Target, a carrier domain-containing protein from Alphaproteobacteria: MATEPEIYAALKEIFADVFMRDDLELTPALTAKDVKGWDSFKQIEIIMASEERWGIKFNTRELDSLQSVGDLVKVIAAKTA

Starting antibody Fv: VH: QITLKESGPTLVKPTQTLTLTCTFSGFSLDDQYAFSSWIRQPPGKALEWLASIFALDDKEYNPSLKSRLTVTKDTSKNQVVLTMTNMDPVDTATYYCARIRVPGDAYWGQGTLVTVSS VL: DIQMTQSPSSLSTSVGDRVTITCRASQDINKFLAWYQQKPGKAPKLLIYDASKLQSGVASRFSGSGSGTDFTFTISSLQPEDVATYFCQQLYSAHMTFGQGTKLEIK

The predicted pose of the binder on its target:
Amino acid sequence: MATEPEIYAALKEIFADVFMRDDLELTPALTAKDVKGWDSFKQIEIIMASEERWGIKFNTRELDSLQSVGDLVKVIAAKTA
Amino acid sequence: QITLKESGPTLVKPTQTLTLTCTFSGFSLDDQYAFSSWIRQPPGKALEWLASIFALDDKEYNPSLKSRLTVTKDTSKNQVVLTMTNMDPVDTATYYCARIRVPGDAYWGQGTLVTVSS
Amino acid sequence: DIQMTQSPSSLSTSVGDRVTITCRASQDINKFLAWYQQKPGKAPKLLIYDASKLQSGVASRFSGSGSGTDFTFTISSLQPEDVATYFCQQLYSAHMTFGQGTKLEIK
């Protein structure tokens, strides 16, 4: 049900809150290496906020496969279909 | 119910290596949000974070102590192990293991006093 | 690392008084601050998380406020069982840091 543009828009709000920035451009290629301060706590917060926003639960395999924002968007889209 | 228990020596001589084990009950270290931390408190002083280990084996260390610390986990025993090398009397403290997950999720072990003296 | 500066370092006051303790972060930590109570020989007990949210099972006389760099912890009416050390903790960074604590006593 959620489209990729809708997922990117909601994630932009989640990232803005987590990193206290409103200037992040979320692209499919964006990774933790591209964002200063993206540590394990920020990763946990992004995942938990995503679960709350879409009413989903990630499993360990899905989390281990995440290398970029694009990967996160694809998993959210699949779990909300 | 989640409980944590520290185990290990209570007396260590200077230069020796400290090994502490934290055993979790009521929760699996395989959980995707599981992480645990080691935190110490010298008598009468502030708490000091030492290290954390996460479900996907990511590790974080206090930069001022990083060269002396190793944290590992054994998911089959539901245990986390801290190793701290070259102990000194200034390292005398109560050592806690904790599961502090954001937000509102804070479980602490009872703590173990480790005394470093000759 | 993010330094947490807490004030005052000690406080002696009467039962029923309002208690205020402050914590300042060396950089913006948003709302990611917790307040703990620690009694001698015991592990810390979480009272407040996300700067202002009361932990389940914690008395309503405890409260917190603030965001960014300046945070306040309040006990609205001090009780005898509140004698303890209180400290803040930032949870913005995985490199967790703690305030030095405020020792609270009853006169």

The site was mostly helical, with a hydrophobic patch (target F41, I44, I47 and M48) bordered by D39, S40, K42, E45 and E51. The heavy chain (HC) covered that patch and reached target L63, while the light chain (LC) shared target F41 and extended to M20 on a loop. Numbering is sequential along each chain, and binder residues are marked HC or LC. All structures were computed, and each mutation's effect was judged from the predicted interface rather than measured.

The first design, LC F32E in CDR-L1, left predicted affinity about the same. The phenylalanine had rested against target E45, and the glutamate put a like charge beside it. The contacts did not explain why this apparent mismatch was tolerated. The starting design remained the parent sequence.

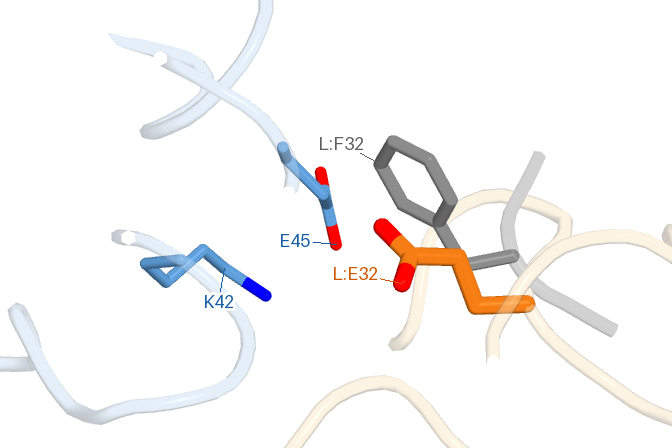
LC F32E beside target K42 and E45, with the old side chain gray, the new one orange and target residues blue. In every panel, a dashed line is a polar contact in that particular model; the text counts only contacts that most of the models share.

LC Y92W in CDR-L3 also made little difference to predicted binding and was not kept. Like tyrosine, tryptophan lay against target M20 and K42 and hydrogen-bonded to K42 through its backbone. The larger ring reached target F19 as well, with no evident benefit.

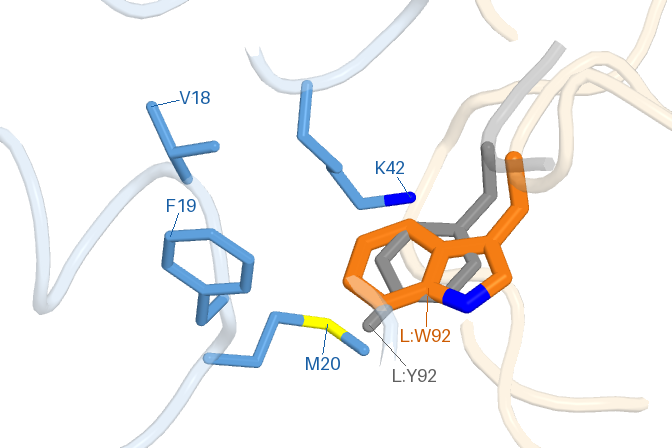
LC Y92W with target V18, F19, M20 and K42.

LC A94M, in the same loop, was predicted to impair binding. Alanine had nestled against target D39 and F41, with its backbone hydrogen-bonded to D39. The methionine variant could not be placed reliably, but a long side chain may simply not have fitted where the backbone came so close to the target.

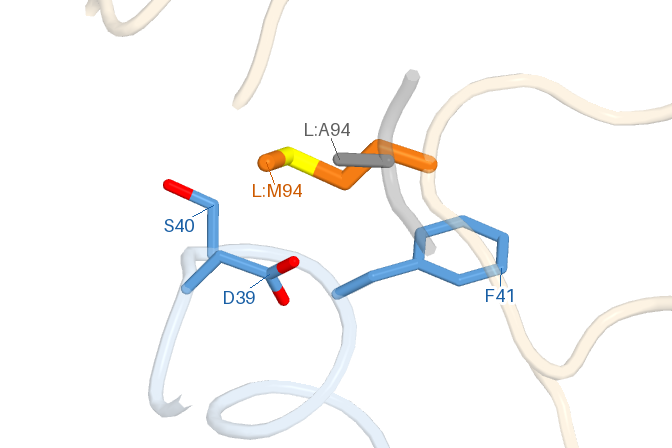
LC A94M with target D39, S40 and F41.

HC E60R in CDR-H2 gave a large predicted loss. The glutamate had only grazed target D39 and S40, and the variant had no dependable binding geometry. Such light contact did not account for the size of the effect, though arginine's length or reversed charge may have suited this polar edge poorly.

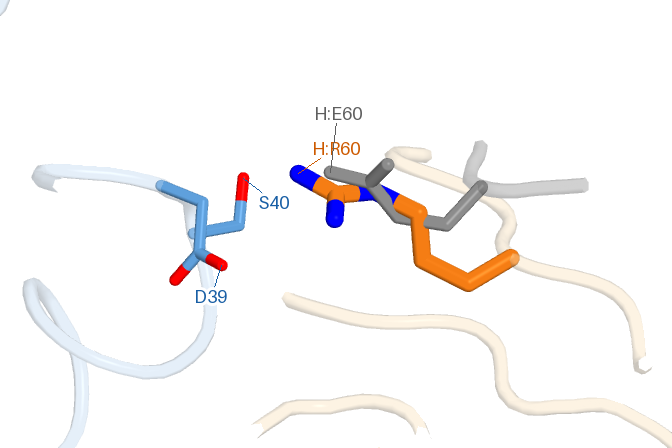
HC E60R near target D39 and S40.

With LC S93Q in CDR-L3, predicted affinity was lower. Serine had sat at the fringe of target D39, F41 and K42. Where glutamine would go was uncertain, so crowding of the loop was only a possible explanation.

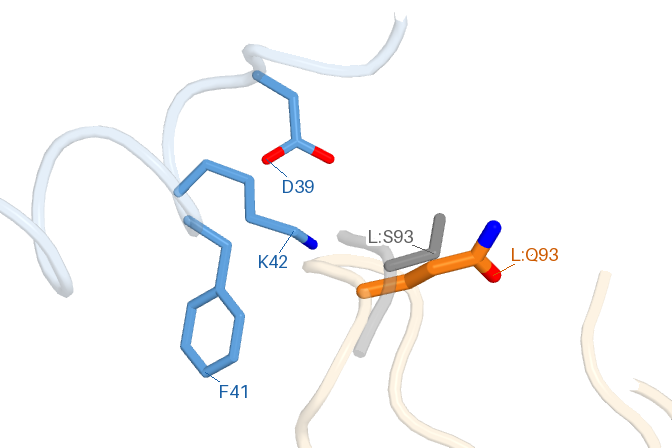
LC S93Q near target D39, F41 and K42.

The HC E60D design was expected to be a weaker binder. Aspartate kept the charge of the glutamate that had skirted target D39 and S40, but was a methylene shorter. No trustworthy arrangement emerged, yet the result suggested that negative charge alone was insufficient and that reach mattered too.

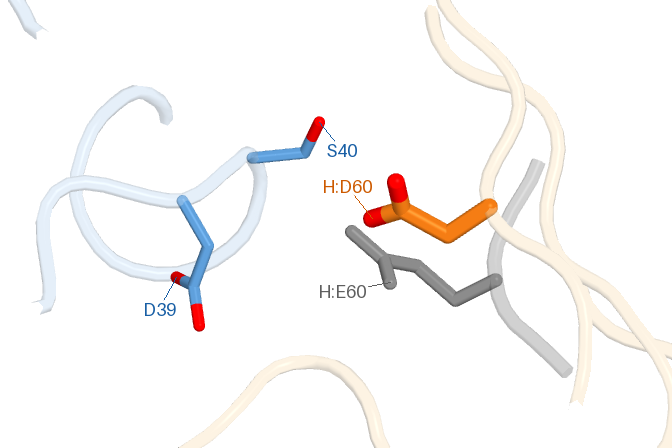
HC E60D near target D39 and S40.

LC S93N brought a predicted loss. Its contacts could not be established for comparison with serine's faint ones to target D39, F41 and K42. Since both amides had fared worse, this position probably preferred serine's small size to polarity as such.

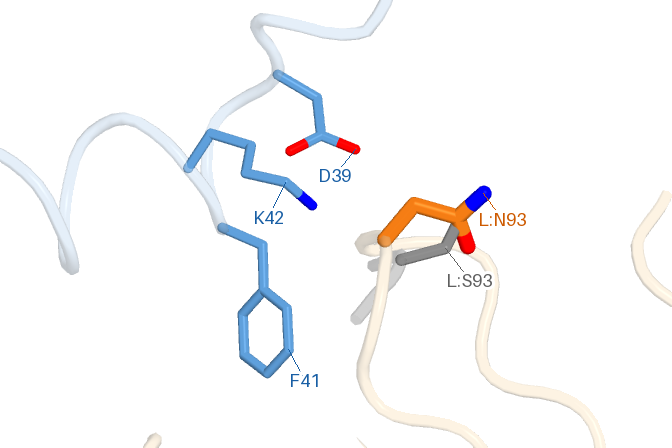
LC S93N alongside target D39, F41 and K42.

LC A94I lowered predicted affinity. Isoleucine offered more hydrophobic surface than the alanine that had touched target D39 and F41, but the modelled complex was unreliable. Together with methionine, it pointed to a lack of room for bulk, whether branched or straight.

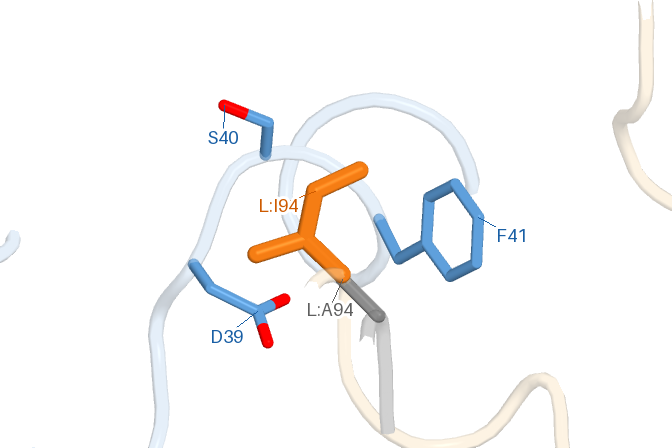
LC A94I alongside target D39, S40 and F41.

HC F35R in CDR-H1 was predicted to impair binding severely. The phenylalanine had packed against target F41 and I44 in the hydrophobic patch, and the variant found no convincing fit. The likely cost was losing that ring while bringing a charge onto a nonpolar surface.

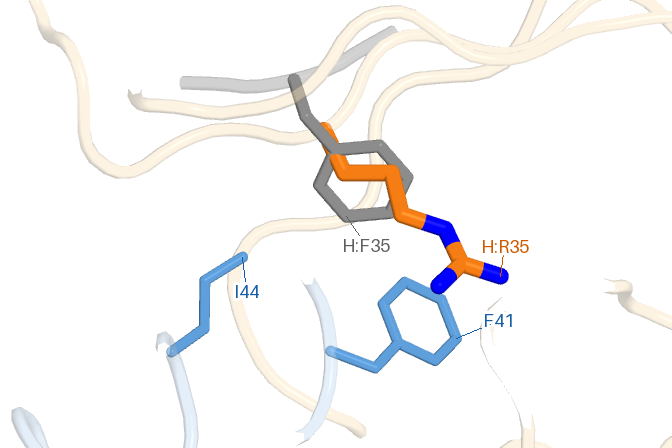
HC F35R, laid onto the earlier design's pose, with target F41 and I44.

HC Y33W, also in CDR-H1, was expected to weaken binding. Tyrosine had lain across target I47, M48 and E51 and hydrogen-bonded to E51. Tryptophan's placement was unclear, but its bulkier ring and different donor geometry may not have served both roles. The parent sequence was still the starting design.

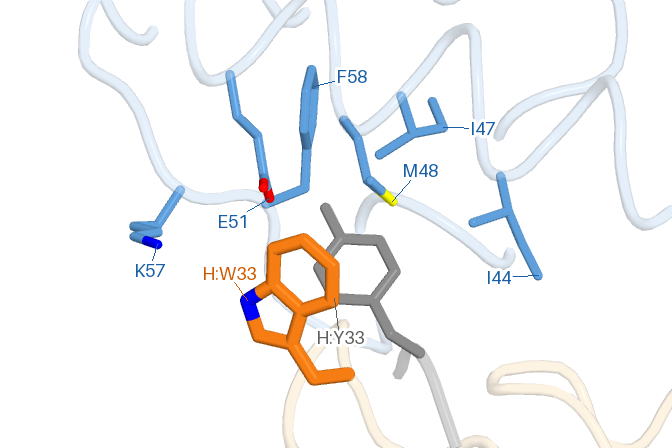
HC Y33W with target I44, I47, M48, E51, K57 and F58.

HC V102L in CDR-H3 produced a large predicted gain and became the parent sequence. Valine had scarcely reached target E45 and M48, whereas leucine settled against F41 and I44, plausibly filling space over the hydrophobic patch.

The rest of the interface shifted too. HC D58 gained a hydrogen bond to target S40, and HC E60 now bonded to the side chain and backbone of that serine. Meanwhile, HC Q32 lost its hydrogen bond to the target F58 backbone, and HC Y33 lost its packing against target I47 and E51. The benefit may therefore have come from a reseating of the antibody as well as from the leucine's own contacts.

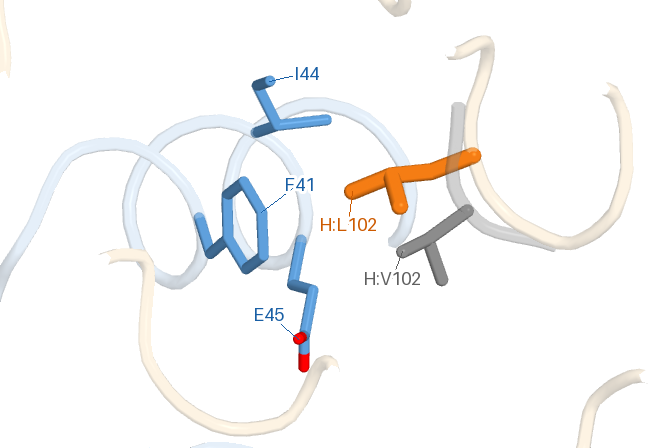
HC V102L with target F41, I44 and E45.

On this new parent sequence, HC D58G in CDR-H2 reduced predicted affinity. Aspartate's hydrogen bond to target S40 disappeared, and glycine made no consistent contact in its place. That suggested the bond was useful, although extra loop flexibility could also have contributed. The aspartate stayed.

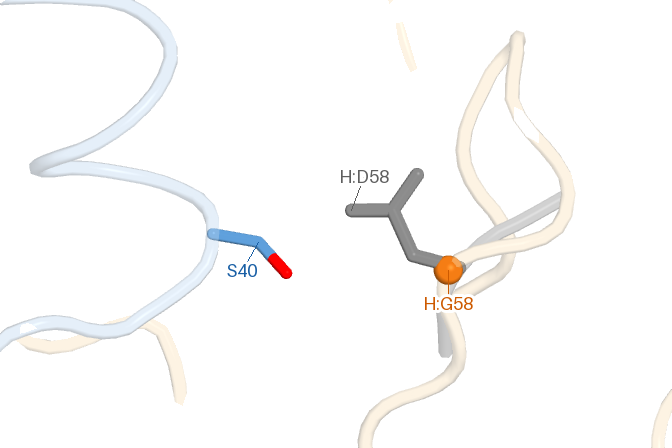
HC D58G next to target S40.

HC Q32I in CDR-H1 was predicted to improve binding and joined HC V102L in the parent sequence. Both side chains leaned on target L63, but glutamine had already lost its hydrogen bond, so a nonpolar residue was probably the better match for what remained. HC Y33 also recovered its packing against target E51.

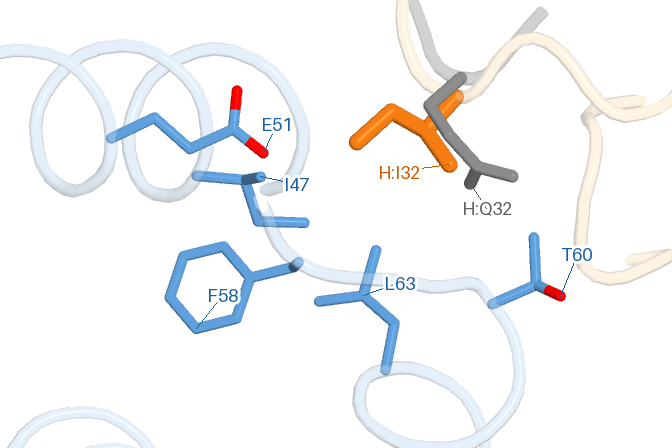
HC Q32I with target I47, E51, F58, T60 and L63.

The LC S93P design was expected to be a much weaker binder and was dropped. Serine had made only glancing contact with target D39, F41 and K42, and the variant could not be positioned with confidence. Proline restricts the backbone and removes its NH, so it may have distorted the stretch where LC Y92 and LC A94 made backbone hydrogen bonds to target K42 and D39. All the replacements tried here were consistent with a loop sensitive to changes in shape.

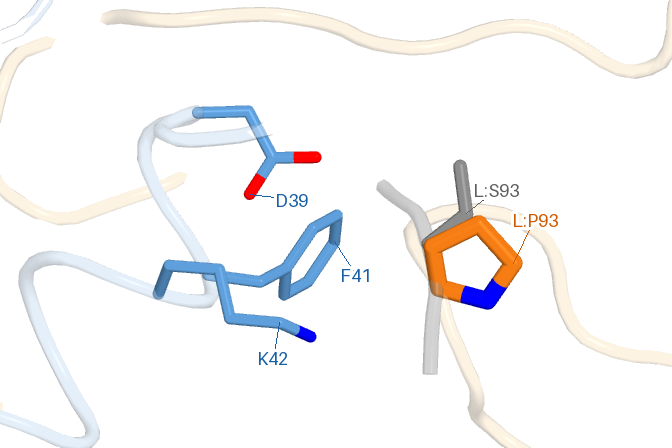
LC S93P with target D39, F41 and K42.

LC F32Y left predicted binding essentially unchanged and was not adopted. Tyrosine rested on target E45 as phenylalanine had, and its hydroxyl added no hydrogen bond to the target.

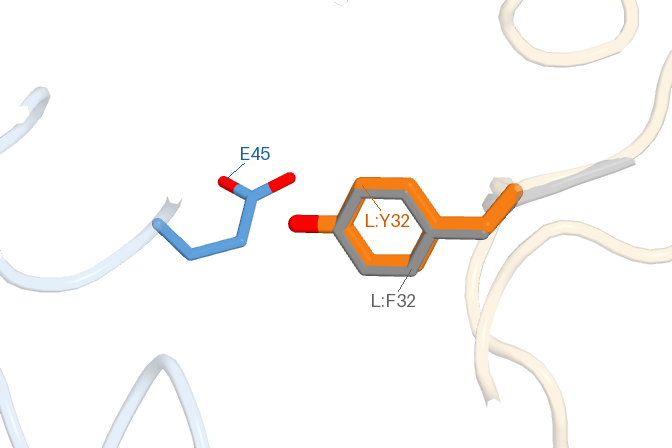
LC F32Y beside target E45.

With LC F32K, predicted affinity was higher, and the mutation was carried into the parent sequence. Aromatic packing against target E45 gave way to a salt bridge with it. Phenylalanine, tyrosine and even glutamate had performed alike here, although glutamate was tried on an earlier parent sequence. The ring therefore seemed to contribute little, and the gain plausibly came from the new charge pair.

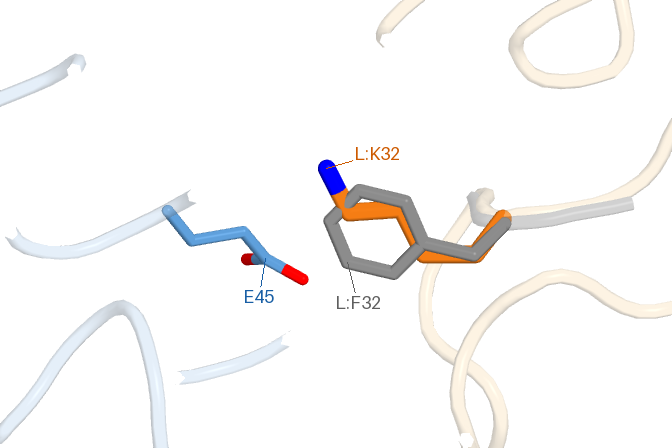
LC F32K beside target E45.

LC D28L in CDR-L1 was predicted to be neutral for binding. Aspartate and leucine both touched target M20, and LC N30 picked up a hydrogen bond to the target D17 backbone. Neither that bond nor a greasier partner for the methionine made an evident difference, perhaps because this was the rim of the site. The parent sequence was retained.

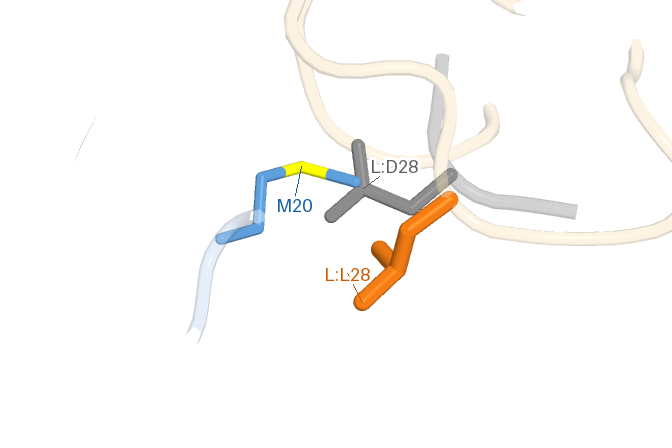
LC D28L next to target M20.

HC L102F gave no appreciable change in predicted affinity, so leucine stayed. In this parent sequence the leucine packed only against target I44, while phenylalanine spread over F41, I44, E45 and M48. The contacts did not reveal why the wider footprint added nothing, but leucine may already have supplied the useful reach that valine lacked.

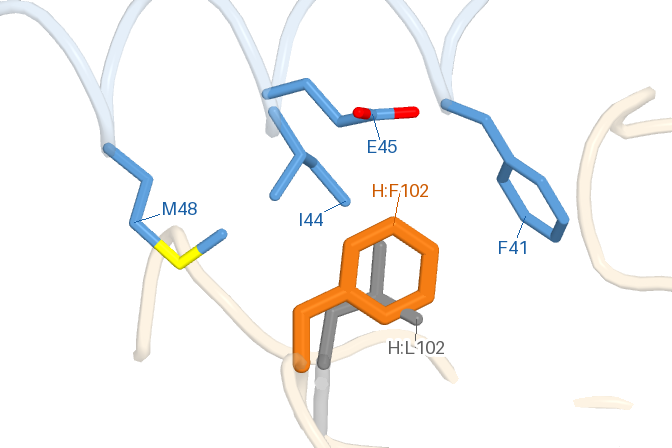
HC L102F with target F41, I44, E45 and M48.

The best design overall carried HC Q32I, HC V102L and LC F32K. Its interface was modelled with confidence, and it was expected to be a much stronger binder than the starting Fv.

Final sequence: VH: QITLKESGPTLVKPTQTLTLTCTFSGFSLDDIYAFSSWIRQPPGKALEWLASIFALDDKEYNPSLKSRLTVTKDTSKNQVVLTMTNMDPVDTATYYCARIRLPGDAYWGQGTLVTVSS VL: DIQMTQSPSSLSTSVGDRVTITCRASQDINKKLAWYQQKPGKAPKLLIYDASKLQSGVASRFSGSGSGTDFTFTISSLQPEDVATYFCQQLYSAHMTFGQGTKLEIK

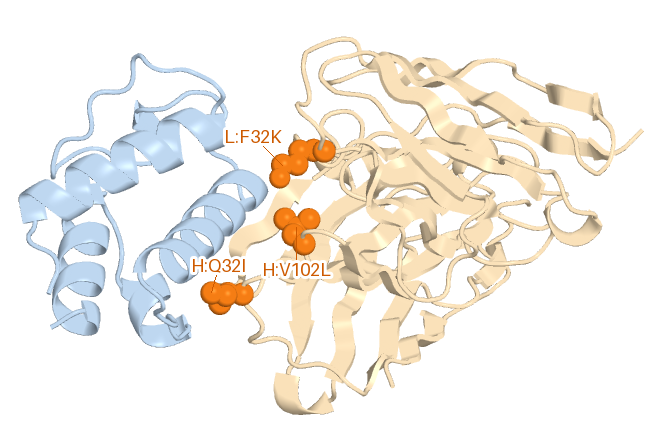
The whole final complex, with the target pale blue, the binder pale orange and the side chains that differ from the start as orange spheres.

Taken together, the predictions favored nonpolar coverage of target F41 and I44. HC F35, HC F54 and LC M96 lined that patch, and HC position 102 did best with a hydrophobic residue larger than valine, with leucine and phenylalanine about equal. Beside the patch, the preferred residues were tyrosine at HC position 33, against target M48 and E51, and isoleucine at HC position 32, against target L63.

Around the polar border, the predictions favored HC D58 and HC E60 as hydrogen-bond partners for target S40, and lysine at LC position 32 opposite target E45. They also favored the small LC S93 and LC A94, where the CDR-L3 backbone approached target D39 and K42. The changes to avoid were added bulk at either of those positions, proline at LC 93, arginine at HC 35, tryptophan at HC 33, glycine at HC 58, and a shorter or oppositely charged side chain at HC 60. Extra hydrophobic surface near target M20 brought no predicted benefit.